The target is a bacterial Ryanodine receptor Ryr domain-containing protein.

Target sequence: MPETYTPQPLDTSAVQLPQSLQDLLEKLAENTHEVWAAQRITDGWIFGPQRDDTKKHHPCLVPYDQLPESEKEYDRKTAGESLKAVIAMGYQIVHSQEASHS

Starting binder sequence: STPRERLDAAYARFRRFMREMLARWDAEMRALRRRLAGVVGRINAAGYASLRDAAELVGVVQEMGRTREDRASALRFIARERREYLRLRRLL

Co-folded model of the target and the binder:
Amino acid sequence: MPETYTPQPLDTSAVQLPQSLQDLLEKLAENTHEVWAAQRITDGWIFGPQRDDTKKHHPCLVPYDQLPESEKEYDRKTAGESLKAVIAMGYQIVHSQEASHS
Amino acid sequence: STPRERLDAAYARFRRFMREMLARWDAEMRALRRRLAGVVGRINAAGYASLRDAAELVGVVQEMGRTREDRASALRFIARERREYLRLRRLL
Repeated sequence: MPETYTPQPLDTSAVQLPQSLQDLLEKLAENTHEVWAAQRITDGWIFGPQRDDTKKHHPCLVPYDQLPESEKEYDRKTAGESLKAVIAMGYQIVHSQEASHS
Repeated sequence: STPRERLDAAYARFRRFMREMLARWDAEMRALRRRLAGVVGRINAAGYASLRDAAELVGVVQEMGRTREDRASALRFIARERREYLRLRRLL
């Protein structure tokens, strides 16, 4: 008999993101939106007020600052949870210290 | 051409269009999995996550989620259109 599947997600409830990472969540959310939108536009999608897969219309194909707050909050939250998972797995997240000149 | 023939032709075009769209999303998902493996491999090799790699990880994971959601929505749309096609075909 197969074993019963019980999901075991990482517990990130105790993880606090450093302030420097919290300050970046909005920028990460915006970049993720822009990457998604660029891919959809490359695939022939355009803005439409109602989602329509046949016409390739999507209501979120707008600049990030025009998204509903609920969509922005979702993007910020999911970005934060991804960063917390990295920390919960035992890694540190560090800034690049490399020089930018020759 | 008869109305039934026009309906069947339109439905065949719809099926090809949606099959091609699903295939493009499947190909995109494969590309995202490769990027994910790359960033995870760099983090493992370094023993830490650079900010650049952490940002790429965030972007890849979120893009995978959005692609999966779009695919699921399209599958529900396909199911609705199949039911409507069958209904109309019985009437014609």

All structures and binding outcomes here are computed predictions, and none comes from an experiment.

G47F, in the loop between the binder's helices, is expected to hurt binding badly. Gly47 only grazes the target's Tyr91, and with phenylalanine there the binder cannot be placed reliably. The loop may need a backbone shape that glycine adopts easily, or it may lack room for a ring.

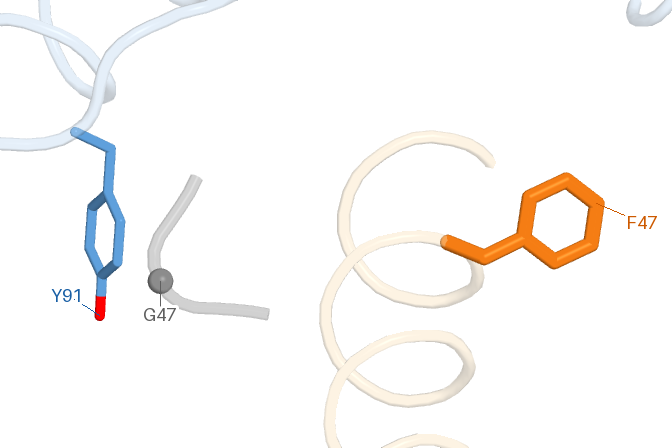
G47F laid onto the earlier design's pose, with the old residue in gray, the new side chain in orange and the target's Tyr91 in blue. In every panel, a dashed line is a polar contact in that particular model; only those that persist from model to model count as bonds in the text.

With V58L, in the binder's second helix, predicted binding is greatly reduced. Val58 rests against Ala79 and Leu83 on a target helix, whereas the leucine variant has no dependable binding mode. Both residues are hydrophobic, so the trouble is probably leucine's longer reach in a snug site.

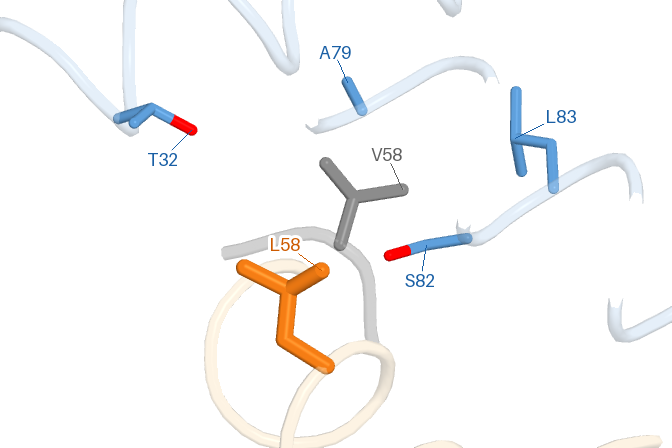
V58L with the target's Thr32, Ala79, Ser82 and Leu83.

N44H, in the first helix, leaves predicted binding essentially unchanged. Histidine keeps asparagine's hydrogen bond to the target's Tyr91, which suggests that either polar group can do the job. Added contacts elsewhere bring no clear benefit, and the starting design is kept.

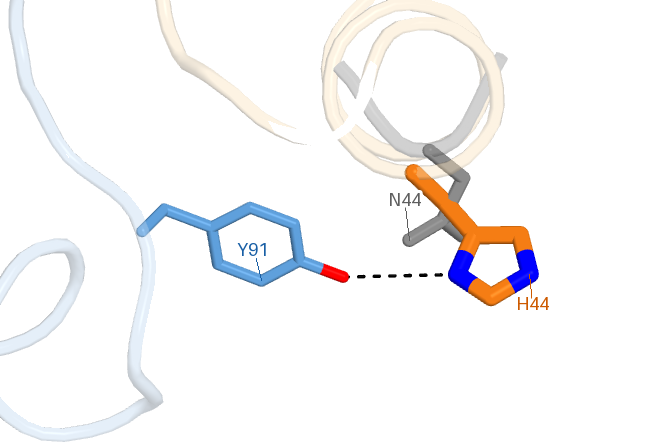
N44H beside the target's Tyr91.

The W25Q variant is expected to be a weaker binder. Trp25, on the binder's first helix, lies against the target's Arg40 and Trp45, and with glutamine the complex becomes uncertain. A flexible amide is presumably a poor replacement for an aromatic face next to those flat groups.

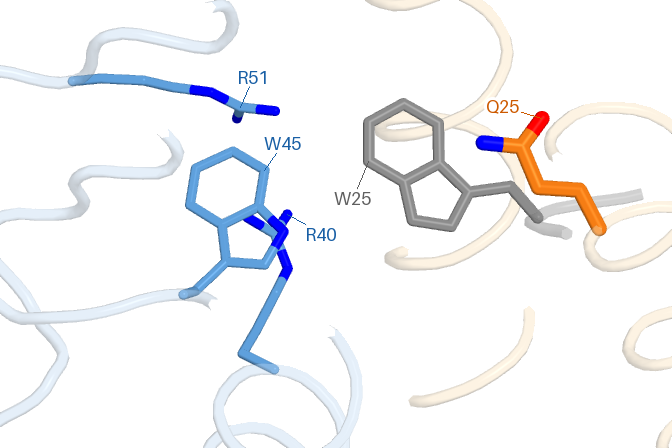
W25Q with the target's Arg40, Trp45 and Arg51.

D70T sharply reduces predicted binding. From the binder's second helix, Asp70 forms salt bridges with the target's Arg40 and Arg51. The variant yields no trustworthy complex, most likely because neutral threonine cannot balance the charge of these arginines.

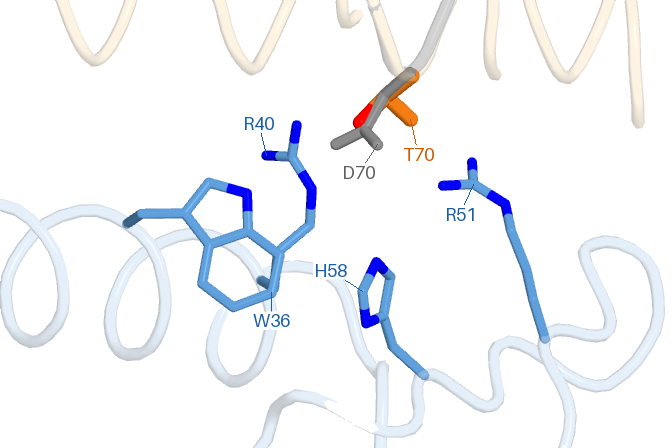
D70T laid onto the earlier design's pose, with the target's Trp36, Arg40, Arg51 and His58.

A55F, also in the second helix, is expected to hurt. The binder's Ala55 makes only glancing contact with the target's Leu28, but phenylalanine leaves the binding geometry unresolved. Whatever space lies beside the methyl group seems too small for a ring.

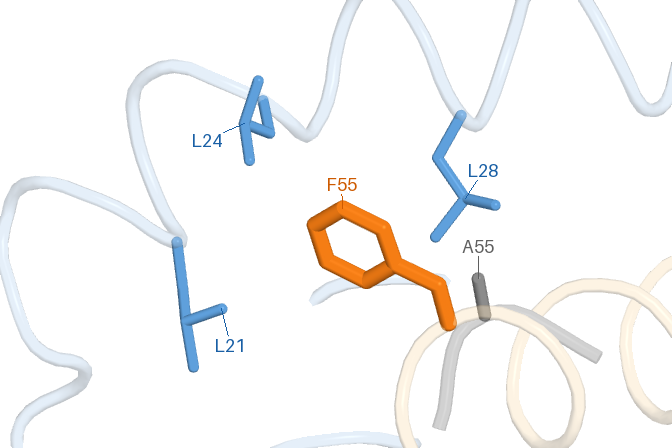
A55F with the target's Leu21, Leu24 and Leu28.

E63L improves predicted binding and gives the best design so far. On the binder's second helix, Glu63 touches the target's Val35, while Leu63 lies against Thr32, Val35 and Trp36. This largely nonpolar patch probably suits leucine better than a carboxylate that prefers water. Elsewhere, the binder's Met18 and Met21 reach the target's Asp53, and its Asp70 gains a hydrogen bond to the target's Trp36. The hydrogen bond between binder Gln62 and target Thr78 is lost.

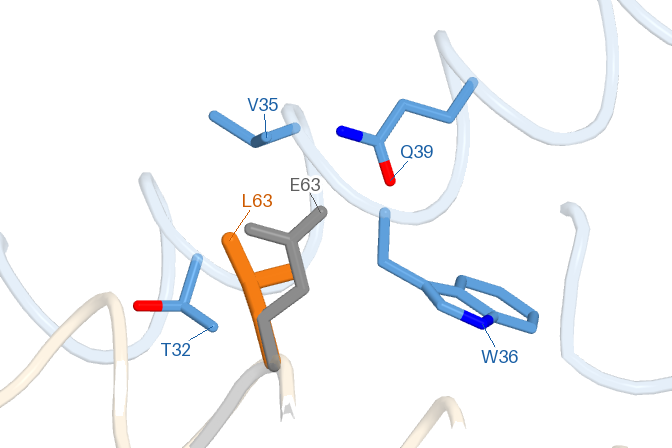
E63L with the target's Thr32, Val35, Trp36 and Gln39.

Adding S73R to that design is expected to make a much weaker binder. Ser73, on the binder's second helix, sits against the target's Arg51. Arginine keeps the contact but brings like charges together, so repulsion is the likely cause. The binder's Met21 also loses touch with the target's Lys56.

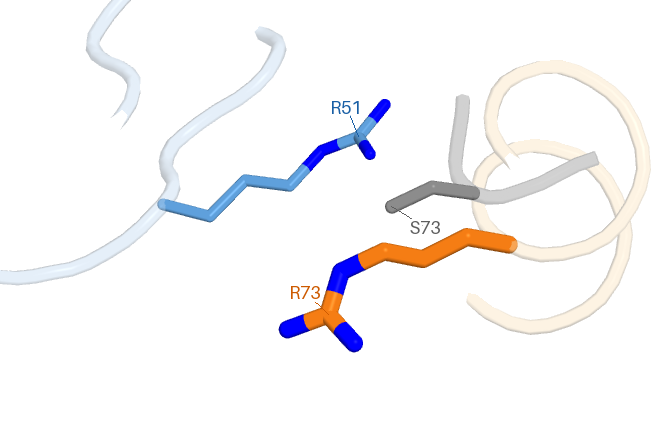
S73R beside the target's Arg51.

With E69P, predicted binding falls steeply. The binder's Glu69 has no consistent partner on the target, so lost contacts do not explain why the variant cannot be positioned with confidence. Proline lacks a backbone amide hydrogen and probably distorts the second helix right beside the binder's Asp70.

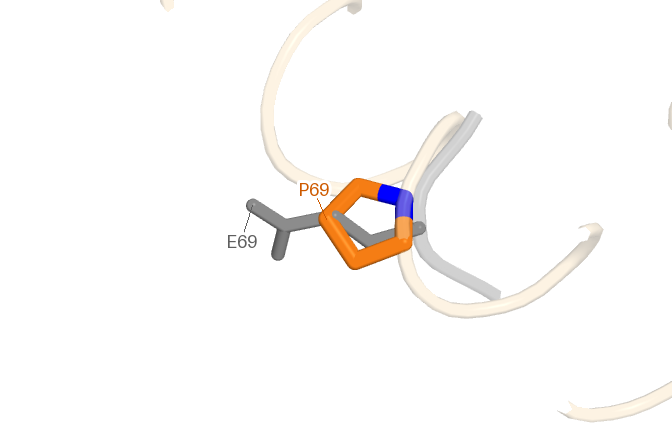
E69P laid onto the earlier design's pose, with no target residue near enough to draw.

L51M is expected to hurt considerably. Near the start of the binder's second helix, Leu51 touches the target's Leu24 and His95, and its backbone hydrogen bonds to that of the target's Val94. No reliable complex emerges with methionine. Its length and flexibility may matter, but the contacts do not account for so large an effect.

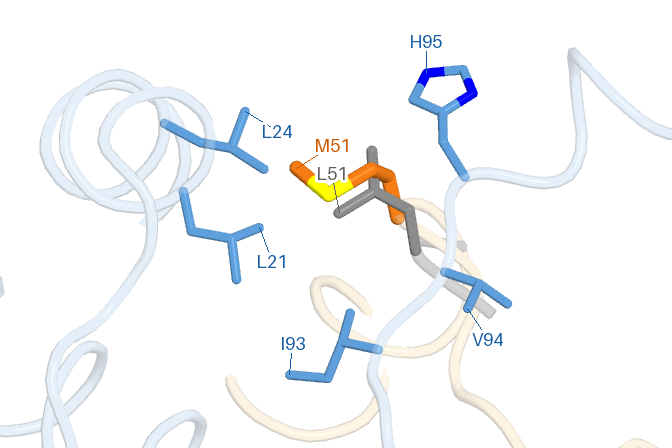
L51M laid onto the earlier design's pose, with the target's Leu21, Leu24, Ile93, Val94 and His95.

The L51V variant is expected to bind about as well as the best design so far. Valine no longer reaches the target's Leu24, but retains the His95 contact and the backbone bond to Val94. Elsewhere, binder Gln62 regains its bond to target Thr78, while binder Met18 and Met21 lose contact with target Asp53.

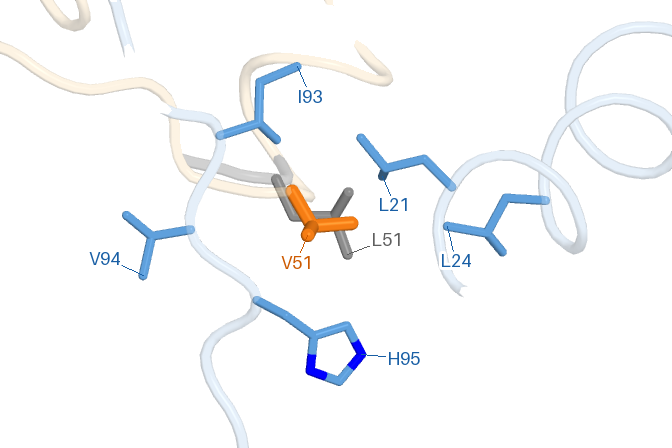
L51V with the target's Leu21, Leu24, Ile93, Val94 and His95.

L51H makes no real difference to predicted binding. Like valine, histidine keeps the interactions with the target's Val94 and His95 and gives up Leu24, and the bond from binder Gln62 to target Thr78 returns. The Leu24 contact therefore looks dispensable, though the design retains Leu51.

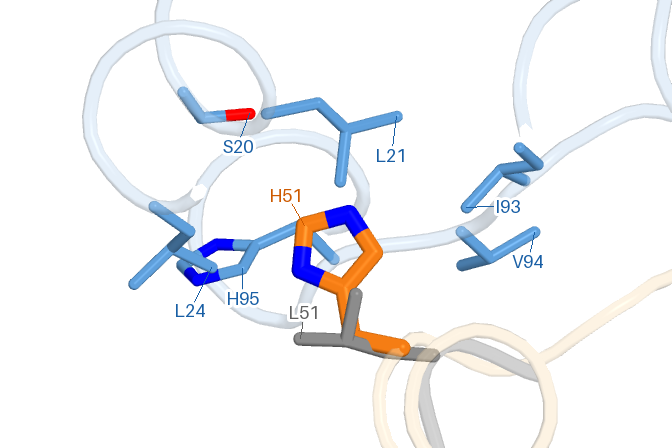
L51H with the target's Ser20, Leu21, Leu24, Ile93, Val94 and His95.

W25Y is expected to help, and is carried forward with E63L. Tyrosine stays against the target's Arg40 but lacks tryptophan's contact with Trp45. Binder Gln62 recovers its hydrogen bond to target Thr78, while binder Asp70 loses a backbone hydrogen bond and close packing with target Arg51. A smaller aromatic ring may settle more comfortably here, although these contacts do not clearly explain the gain.

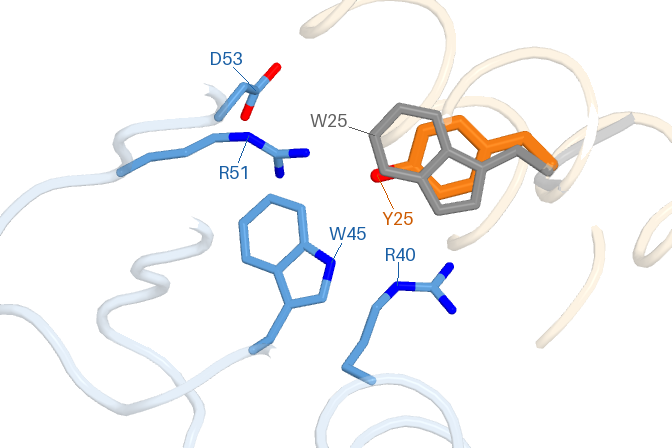
W25Y with the target's Arg40, Trp45, Arg51 and Asp53.

On this background, L51E reduces predicted binding. Glutamate preserves leucine's contacts with the target's Leu24, Val94 and His95, and the binder's Val58 also reaches the target's Ser82. With the contacts intact, the cost plausibly comes from partly burying a charge beside nonpolar residues, which valine and a neutral histidine would avoid.

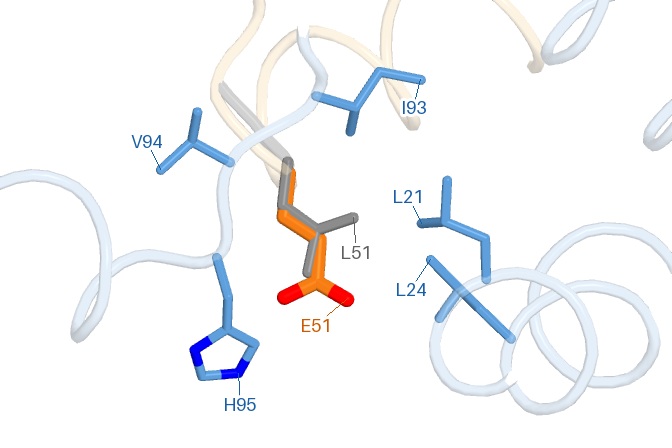
L51E with the target's Leu21, Leu24, Ile93, Val94 and His95.

The Q62G variant is expected to be a stronger binder and becomes the best design so far. In the binder's second helix, Gln62 hydrogen bonds to the target's Thr32, Thr78 and Asp75 backbone, and touches Ala79. Glycine merely brushes the threonines, while the binder's Arg66 gains a salt bridge to the target's Glu71. Glycine usually destabilizes a helix, but here removing the side chain may relieve crowding, and glutamine's hydrogen bonds may not have repaid the cost of burying it.

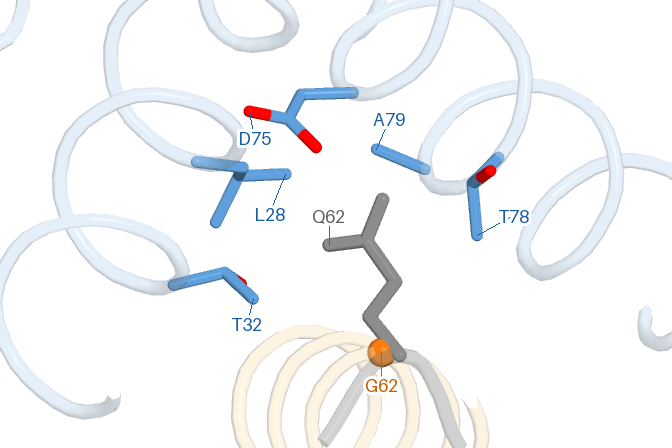
Q62G with the target's Leu28, Thr32, Asp75, Thr78 and Ala79.

With A54M added, predicted binding is reduced. Ala54, on the binder's second helix, touches the target's Ile93, and methionine extends to Leu83 and Val86 as well. Binder Met18 and Arg24 also gain packing against target Asp53 and Asp43, respectively. The extra contact does not pay, perhaps because the long side chain strains an already close fit.

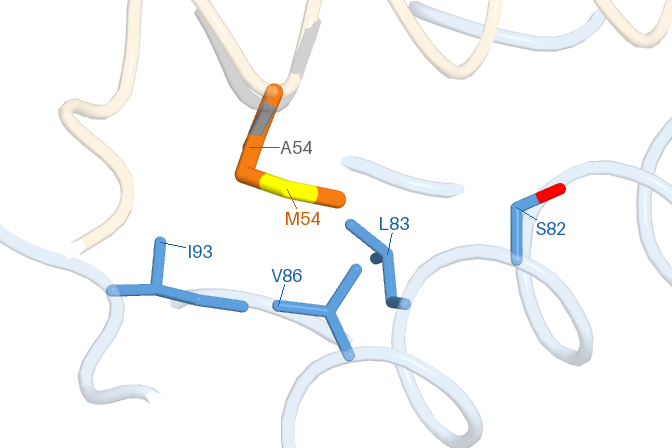
A54M with the target's Ser82, Leu83, Val86 and Ile93.

The Y25T substitution is expected to weaken binding greatly. The binder's Tyr25 leans on the target's Arg40, whereas threonine makes no lasting contact. Together with the glutamine variant, this suggests that the position needs the reach and flat surface of a ring, and that a hydroxyl group alone is insufficient.

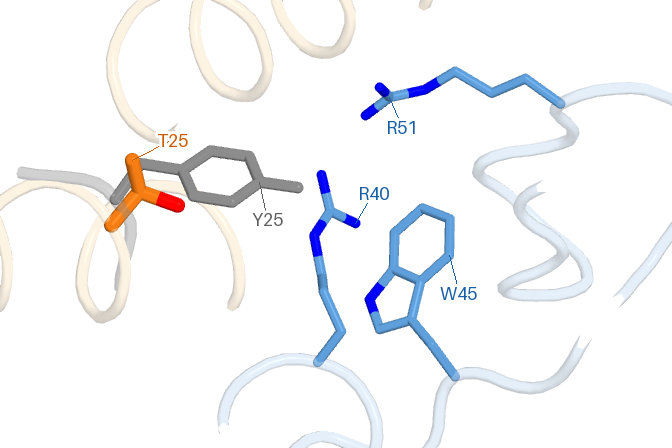
Y25T with the target's Arg40, Trp45 and Arg51.

The best design overall combines W25Y, Q62G and E63L. It is predicted to bind far better than the starting design, and its interface is modelled with confidence.

Final binder sequence: STPRERLDAAYARFRRFMREMLARYDAEMRALRRRLAGVVGRINAAGYASLRDAAELVGVVGLMGRTREDRASALRFIARERREYLRLRRLL

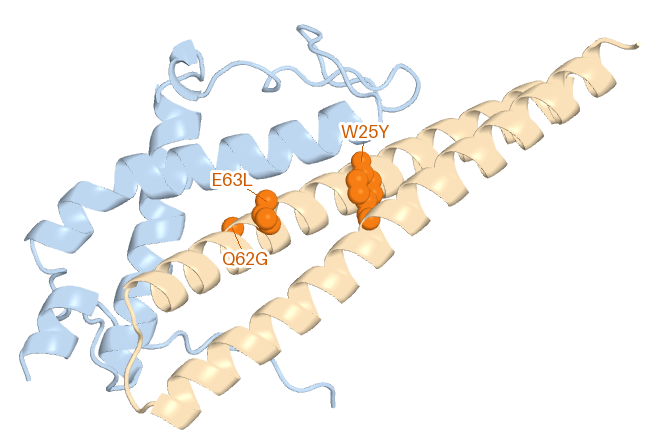
The whole final complex, with the target in pale blue, the binder in pale orange and the side chains that differ from the start as orange spheres.

Around the target's Arg40 and Arg51, the predictions favor a binder with aspartate at position 70, a small neutral residue such as serine at 73, and an aromatic ring at 25, preferably tyrosine. Along the target's helices they favor leucine at binder position 63 against Val35 and Trp36, glycine at 62, and compact side chains in the binder's Ala54, Ala55 and Val58. At the target's stretch from Tyr91 to His95, the modelled interface uses backbone hydrogen bonds from binder Ala49 and Leu51, with Gly47 in the adjoining loop. Binder position 44 accepts asparagine or histidine, and 51 accepts leucine, valine or histidine.

The final model also has salt bridges from binder Arg24 to target Asp43, binder Glu28 to target Arg40, and binder Arg66 to target Glu71 and Asp75. The binder's Phe17, Met21 and Phe77 cover the target loop bearing Asp53, Thr54 and Lys56. None of these binder positions is varied, so their individual worth is untested.

The predictions argue against extra bulk at binder positions 47, 54, 55 and 58, methionine or glutamate at 51, proline at 69 and positive charge at 73, and against losing the ring at 25 or the acid at 70. They favor matching the target's shape and charge over simply adding contacts.